# A nanobody on the helices of a Tsi6 domain

The surface our nanobody covers is mostly helical. A loop near the target's N-terminus runs into a helix bearing aliphatic side chains, and beside it a long C-terminal helix presents acidic residues, then alanines and tryptophans. The target is a Tsi6 domain-containing protein from Nitrospirillum.

Here is its sequence: MSDDDDVHEGVIVPDLIRDALARCRRLREQWPDIATFASVHRQLDYLLKVATDPVADRSRLTDIVIGVQAAREVETIDPDLADLLHTINAWANAWAERLATLK

And here is the starting nanobody: QVQLVETGGGLVQAGGSLRLSCAASGNISSIFIMGWFRQAPGKQRELVAAILNDGRSTYADSVKGRFTISRDNTKGSVYLQMNSLKPEDTAVYYCAANTFDSSGTQEEYWGRGTQVTVSS

Backbone model:
């Protein structure tokens, strides 16, 4: 169980998201006019917050579309980032589905 | 609620191979992602590979093409096949699992780790 003092206690999903954010920042530097990369970055920022903060607003998990963006617009430019986005999207969808069943 | 036990570490020559195993017990149906971390002396712990319950996997750049993660969902086991080992791969390797608990909160569970030493 992670503590709020040490956010780096080896949490799988936050580390995946941090890697994706680093790659996305590099793409935004190279391609500043591509709106998709800014959109992916904002979604990853949200996902990192919900993955690390137990009181963060999880209601937007259903709005995440980084998997579609990976398939349509990222894969041809940075296939490694696209793989990360697909993985993170699957996690977000699974979490949203679990929350929907809890009522 | 989930316990993880790693096996398969040891001493190996550079260029050699090892296969790490991680056995999960307890509420294994709640596991969504499993992965391997490693920590070398004096370094930060890093994610090496992760695998979802549907088999989708991701790898750190430093191990792509050399390491393969796999899982057996029926046993709740995850494996790390490590080929073409280098001295830089020397570390304690930890198995981890991410779960969603009954309240929708995600939790992470860890094994105690297994030492991998790659001699030059």
């Amino acid at each position: 169980m992670s503590d709020d003092d040490d956010v780096h206690e080896g949490v799988i999903v936050p580390d995946l998201i941090r890697d994706a954010l680093a790659r996305c920042r590099r793409l935004r530097e190279q391609w500043p006019d591509i709106a998709t990369f800014a959109s992916v970055h904002r979604q990853l920022d949200y996902l990192l917050k919900v993955a690390t903060d137990p009181v963060a607003d999880r209601s937007r998990l259903t709005d995440i579309v980084i998997g579609v963006q990976a398939a349509r617009e990222v894969e041809t430019i940075d296939p490694d980032l696209a793989d990360l986005l697909h993985t993170i999207n699957a996690w977000a969808n699974a979490w949203a589905e679990r929350l929907a069943t809890l009522k | 609620q989930v316990q993880l036990v790693e096996t398969g570490g040891g001493l190996v020559q550079a260029g050699g191979s090892l296969r790490l195993s991680c056995a999960a017990s307890g509420n294994i149906s709640s596991i969504f992602i499993m992965g391997w971390f490693r920590q070398a002396p004096g370094k930060q712990r890093e994610l090496v590979a992760a695998i979802l319950n549907d088999g989708r996997s991701t790898y750190a750049d430093s191990v792509k093409g050399r390491f393969t993660i796999s899982r057996d969902n029926t046993k709740g086991s995850v494996y790390l096949q490590m080929n073409s080992l280098k001295p830089e791969d020397t570390a304690v390797y930890y198995c981890a699992a991410n779960t969603f608990d009954s309240s929708g909160t995600q939790e992470e569970y860890w094994g105690r780790g297994t030492q991998v030493t790659v001699s030059s």

Every structure and binding outcome here is a model's prediction, not a measurement. Each round edits the parent, the best design so far. Numbering is sequential along each chain, and residues are the nanobody's unless marked as the target's.

## The long helix and the N-terminal stretch

Round 1 pairs R56Q with F100I and is predicted to weaken binding. In CDR3, F100 lies across target W91, A94, W95 and R98. Isoleucine keeps only target W95 and R98, and the backbone hydrogen bond to the latter disappears. In CDR2, Q56 holds target H86 but loses T87.

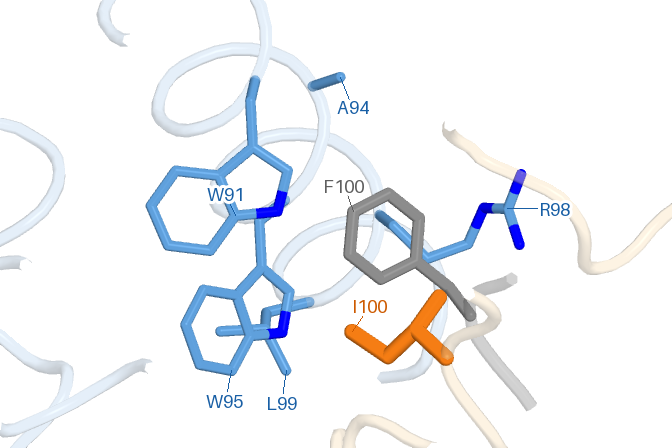
F100I beside target W91, A94, W95 and R98, with the old side chain gray, the new one orange and the target's residues blue. In every panel, a dashed line is a polar contact in that particular model; only those that persist from model to model count as bonds in the text.

Round 2 combines R56Q, N98H and E108D, and scores above the parent. In CDR3, histidine settles against target I12 and V13, where asparagine only grazes the surface. The shorter D108 keeps the hydrogen bond to target I12's backbone, and framework R45 gains a salt bridge to target D15. All three edits carry forward.

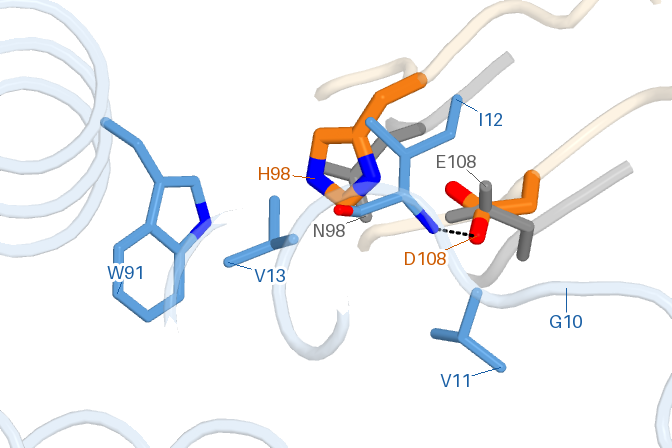
E108D and N98H with target V11, I12, V13 and W91.

In round 3, F32Y with D101A is computed to be strongly unfavorable. F32, in CDR1, rests on target A90, W91 and A94. Tyrosine adds a hydrogen bond to target A90's backbone, but the pose shifts, perhaps to accommodate the hydroxyl, and T58 leaves target L84. Neither residue at 101 makes lasting contact.

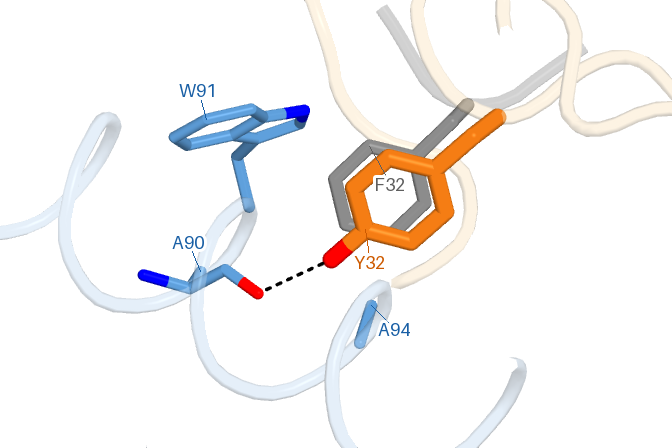
F32Y beside target A90, W91 and A94.

Round 4, F32L with A50Y, scores far below the parent. Leucine retains only target W91, suggesting it cannot cover what a flat ring covers. In CDR2, Y50 reaches target L16, L84 and T87, while framework L47 loses target L16.

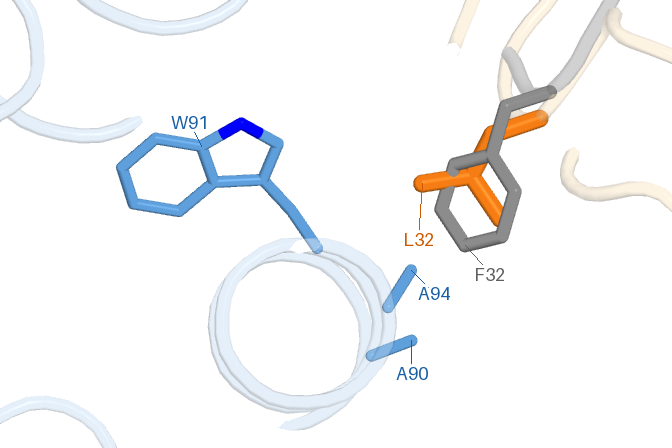
F32L beside target A90, W91 and A94.

With S57K and H98L, round 5 is less likely to bind, by the model. Leucine merely brushes target I12 and V13, so histidine's shape may matter more here than hydrophobicity. Position 57, in CDR2, stays at the margin, near target D83.

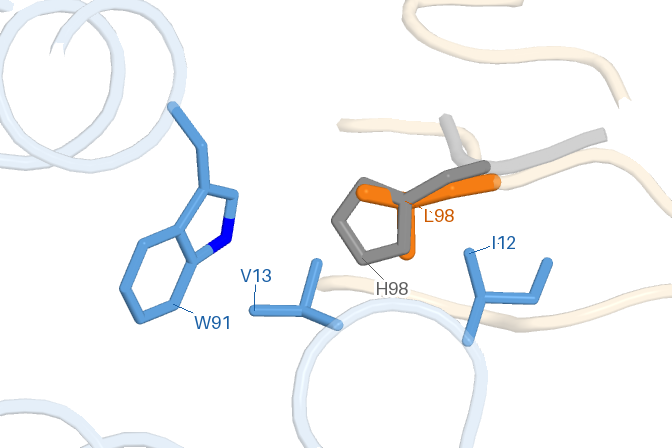
H98L with target I12, V13 and W91.

## CDR3 and its neighbors

Round 6 brings Q56R and Q106E, which are predicted to weaken binding greatly. Arginine keeps target H86. Glutamate keeps the hydrogen bond to target W91 and adds one to W95, while R45 loses its salt bridge. Placing a charge against the tryptophans may cost more in lost hydration than the new bond repays.

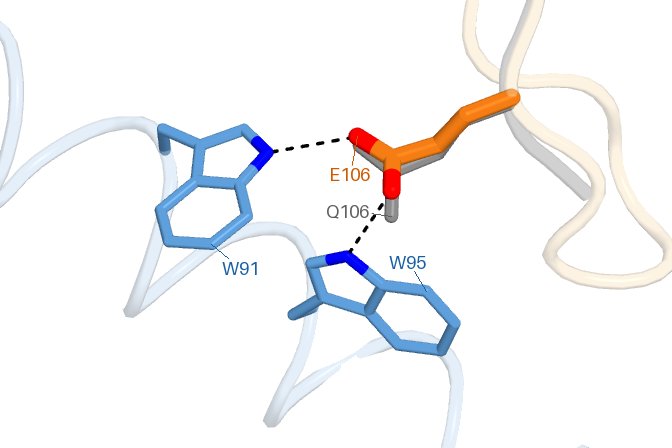
Q106E beside target W91 and W95.

S57A and G104A, in round 7, are computed to be favorable. Glycine hardly engages the long helix, whereas alanine lies against target R98 and L99, plausibly filling a small gap with its methyl group. A57 remains peripheral. Both edits join the parent.

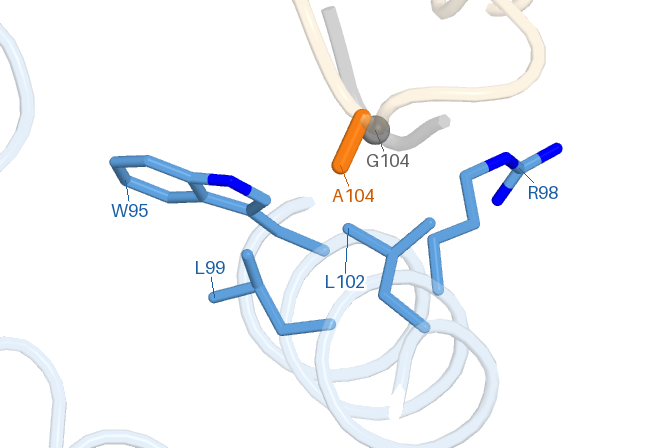
G104A with target W95, R98, L99 and L102.

Round 8 tries I33V and H98N, and scores far below this new parent. Position 33, in CDR1, makes only glancing contact either way. Asparagine keeps target V13 but gives up I12, and D108 no longer rests against that isoleucine either, which may leave it poorly covered.

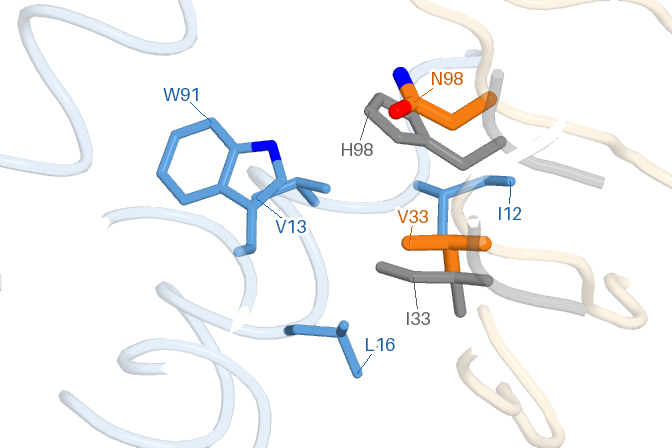
H98N and I33V with target I12, V13, L16 and W91.

In round 9, A50W and D108Q make binding less likely, by the model. Tryptophan reaches target L16 and L84, and glutamine adds a hydrogen bond to target G10's backbone. However, Q56, T58 and K64 lose target H86, L84 and D83, respectively. The added bulk may lift that edge off the helix.

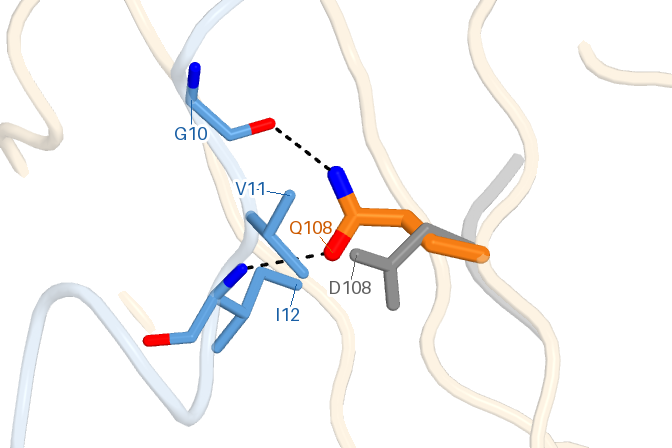
D108Q beside target G10, V11 and I12.

Round 10, F32K with S102G, is predicted to weaken binding sharply. The model cannot place this variant reliably, so we have only the old contacts. S102 just skims target L102, which makes swapping F32's ring for a charge on a hydrophobic patch the likelier cause.

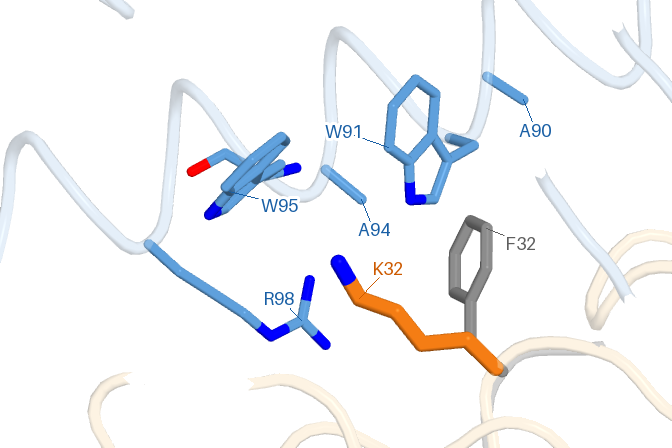
F32K, laid onto the parent's pose, with target A90, W91 and A94.

F32W and A104Y come together in round 11 and are computed to be highly unfavorable. Again, no dependable arrangement emerges. F32 and A104 already sit against the long helix, so enlarging either could crowd it.

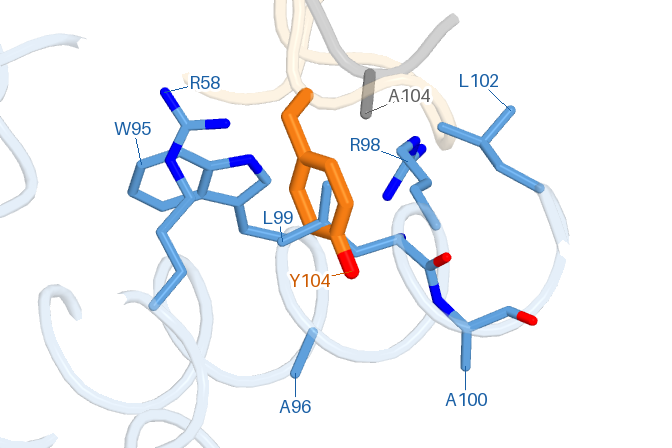
A104Y, laid onto the parent's pose, with target W95, R98, L99 and L102.

## The aliphatic patch and the helix beside it

Round 12, A50L with S103R, scores below the parent. Leucine meets target I12 and L16, but L47 loses target L16 and K64 loses its salt bridge to target D83. As with tyrosine and tryptophan, contacts gained at 50 come with losses nearby. Position 103 still only grazes target L102.

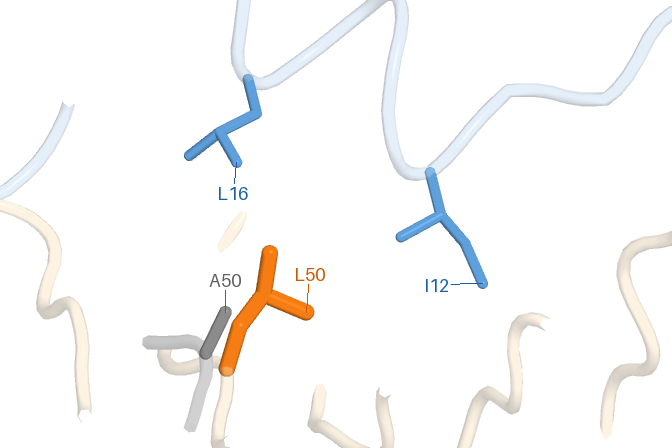
A50L beside target I12 and L16.

With A96Y and S103Y, round 13 is much less likely to bind, by the model. A96, at the base of CDR3, sits on target I12. Tyrosine adds target V11 and a hydrogen bond to I12's backbone, but the nanobody shifts, losing contacts with target D83, L84 and H86. The ring probably needs too much room. Y103 stays on the fringe.

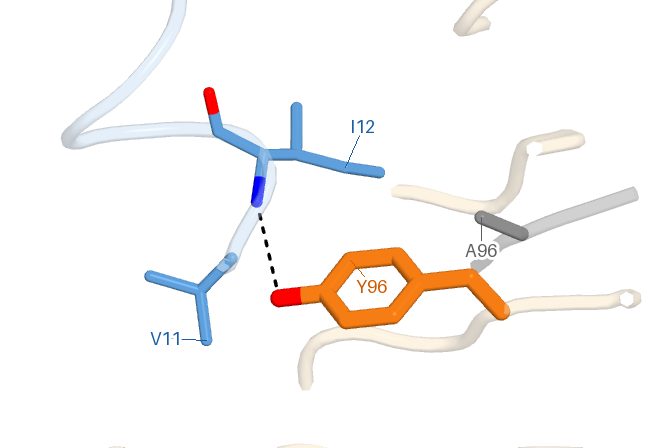
A96Y beside target V11 and I12.

Round 14 combines F32W, A97G and S103R, and is predicted to weaken binding severely. Despite its size, tryptophan retains only target A94, and Q106 loses its hydrogen bond to target W91, though H98 gains one. Positions 97 and 103 scarcely meet the target before or after, but glycine could loosen CDR3.

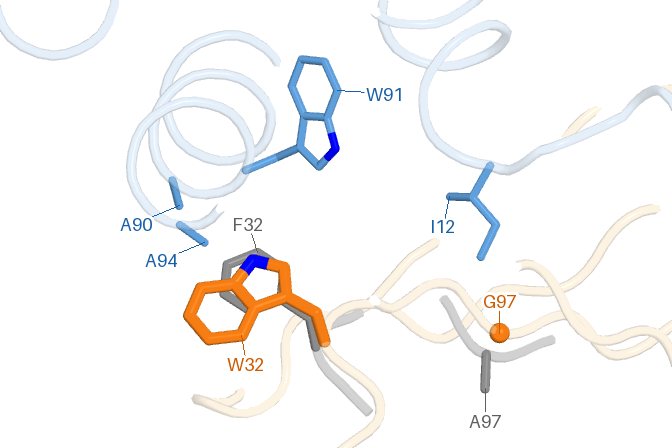
F32W and A97G with target I12, A90, W91 and A94.

In round 15, T58V, A104E and Q106D are computed to be unfavorable. V58 adds target D83, and D106 preserves glutamine's contacts while again putting a charge by the tryptophans. E104 trades target R98 and L99 for L102, suggesting that it cannot fit where alanine does.

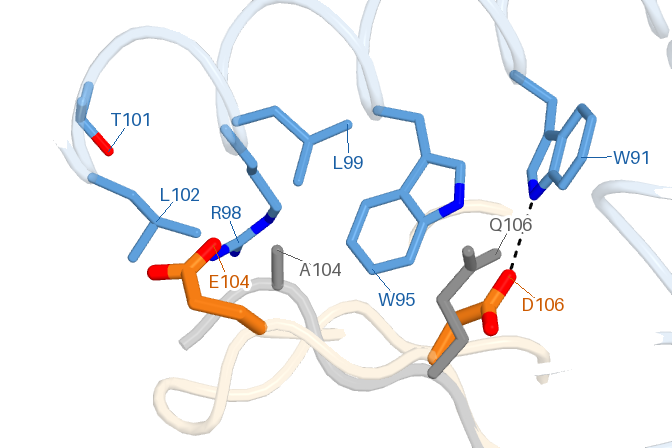
A104E and Q106D with target W91, W95, R98, L99 and L102.

Round 17 aside for the moment, round 16 pairs A96P with F100N and scores far below the parent. There is no reliable placement to inspect. Proline may distort the strand beside target I12, while asparagine removes the ring that spans target W91 to R98.

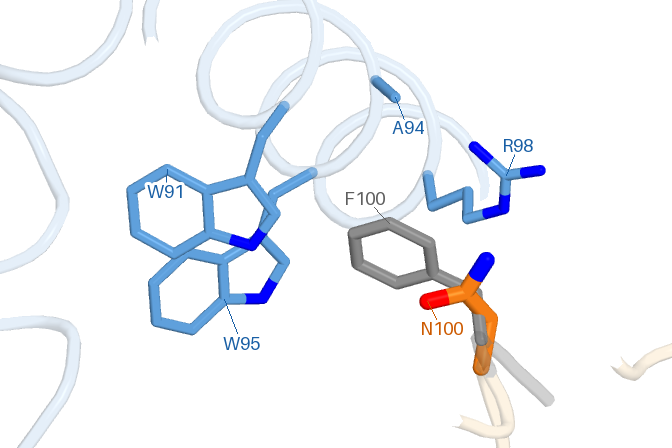
F100N, laid onto the parent's pose, with target W91, A94, W95 and R98.

A104S and D108H make round 17 far less likely to bind, by the model. S104 forms backbone hydrogen bonds with target R58 and W95 but leaves R98. H108 moves to target V11, giving up I12 and its hydrogen bond. Farther away, F32 loses target A90 and A94, which suggests a widespread disturbance.

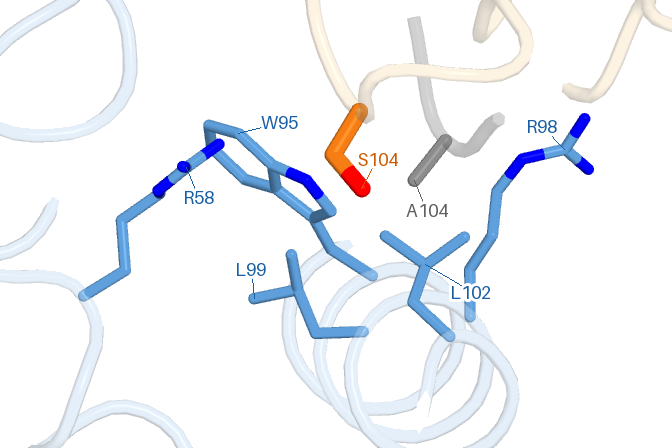
A104S with target R58, W95, R98 and L99.

Round 18 introduces S103G and D108N, and is predicted to strengthen binding. G103 remains marginal, N108 gives up the hydrogen bond to target I12, and H98 also leaves that residue. Meanwhile I33, F37 and L47 gain target I12, G10 and D15, respectively. This face may settle more closely, though the edited residues' own contacts do not explain the gain. Both edits are kept.

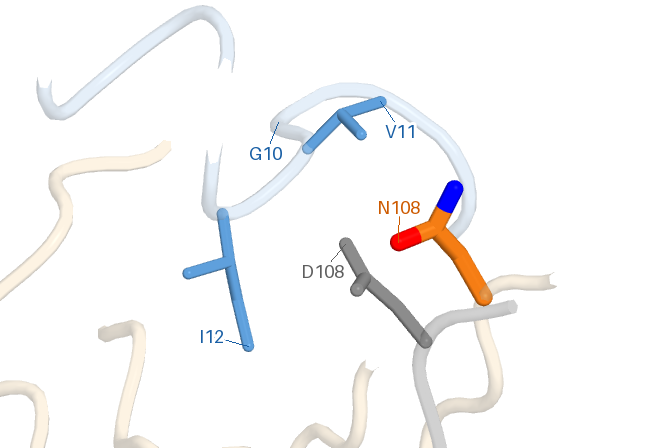
D108N beside target G10, V11 and I12.

## The whole interface

Round 18 gives the best design, which scores far above the start and has a confidently predicted interface. Relative to the start, it carries R56Q, S57A, N98H, S103G, G104A and E108N.

Its sequence is: QVQLVETGGGLVQAGGSLRLSCAASGNISSIFIMGWFRQAPGKQRELVAAILNDGQATYADSVKGRFTISRDNTKGSVYLQMNSLKPEDTAVYYCAAHTFDSGATQENYWGRGTQVTVSS

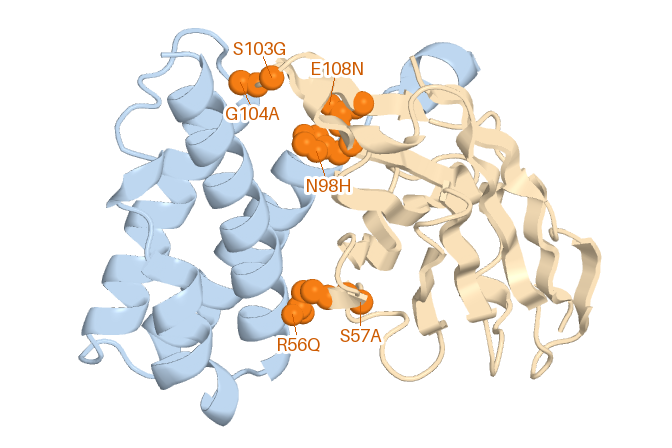
The final complex, with the target pale blue, the nanobody pale orange and side chains that differ from the start as orange spheres.

So what does this target want? No edit is tried alone, so each preference is an inference. On the long helix, the predictions favor phenylalanine at 32 and 100, neutral glutamine at 106 beside the target's tryptophans, and alanine at 104 against target R98 and L99. Toward that helix's acidic end, Q56, T58 and K64 hold the edge.

Around target I12 and L16, the predictions favor alanine at 50 and 96, histidine at 98, and a short polar side chain, asparagine or aspartate, at 108, supported by hydrophobic I33, F37, L47 and W110. They disfavor replacing either phenylalanine, putting an acid at 106, or adding bulk at 50, 96 or 104, where new contacts tend to come at the expense of existing ones.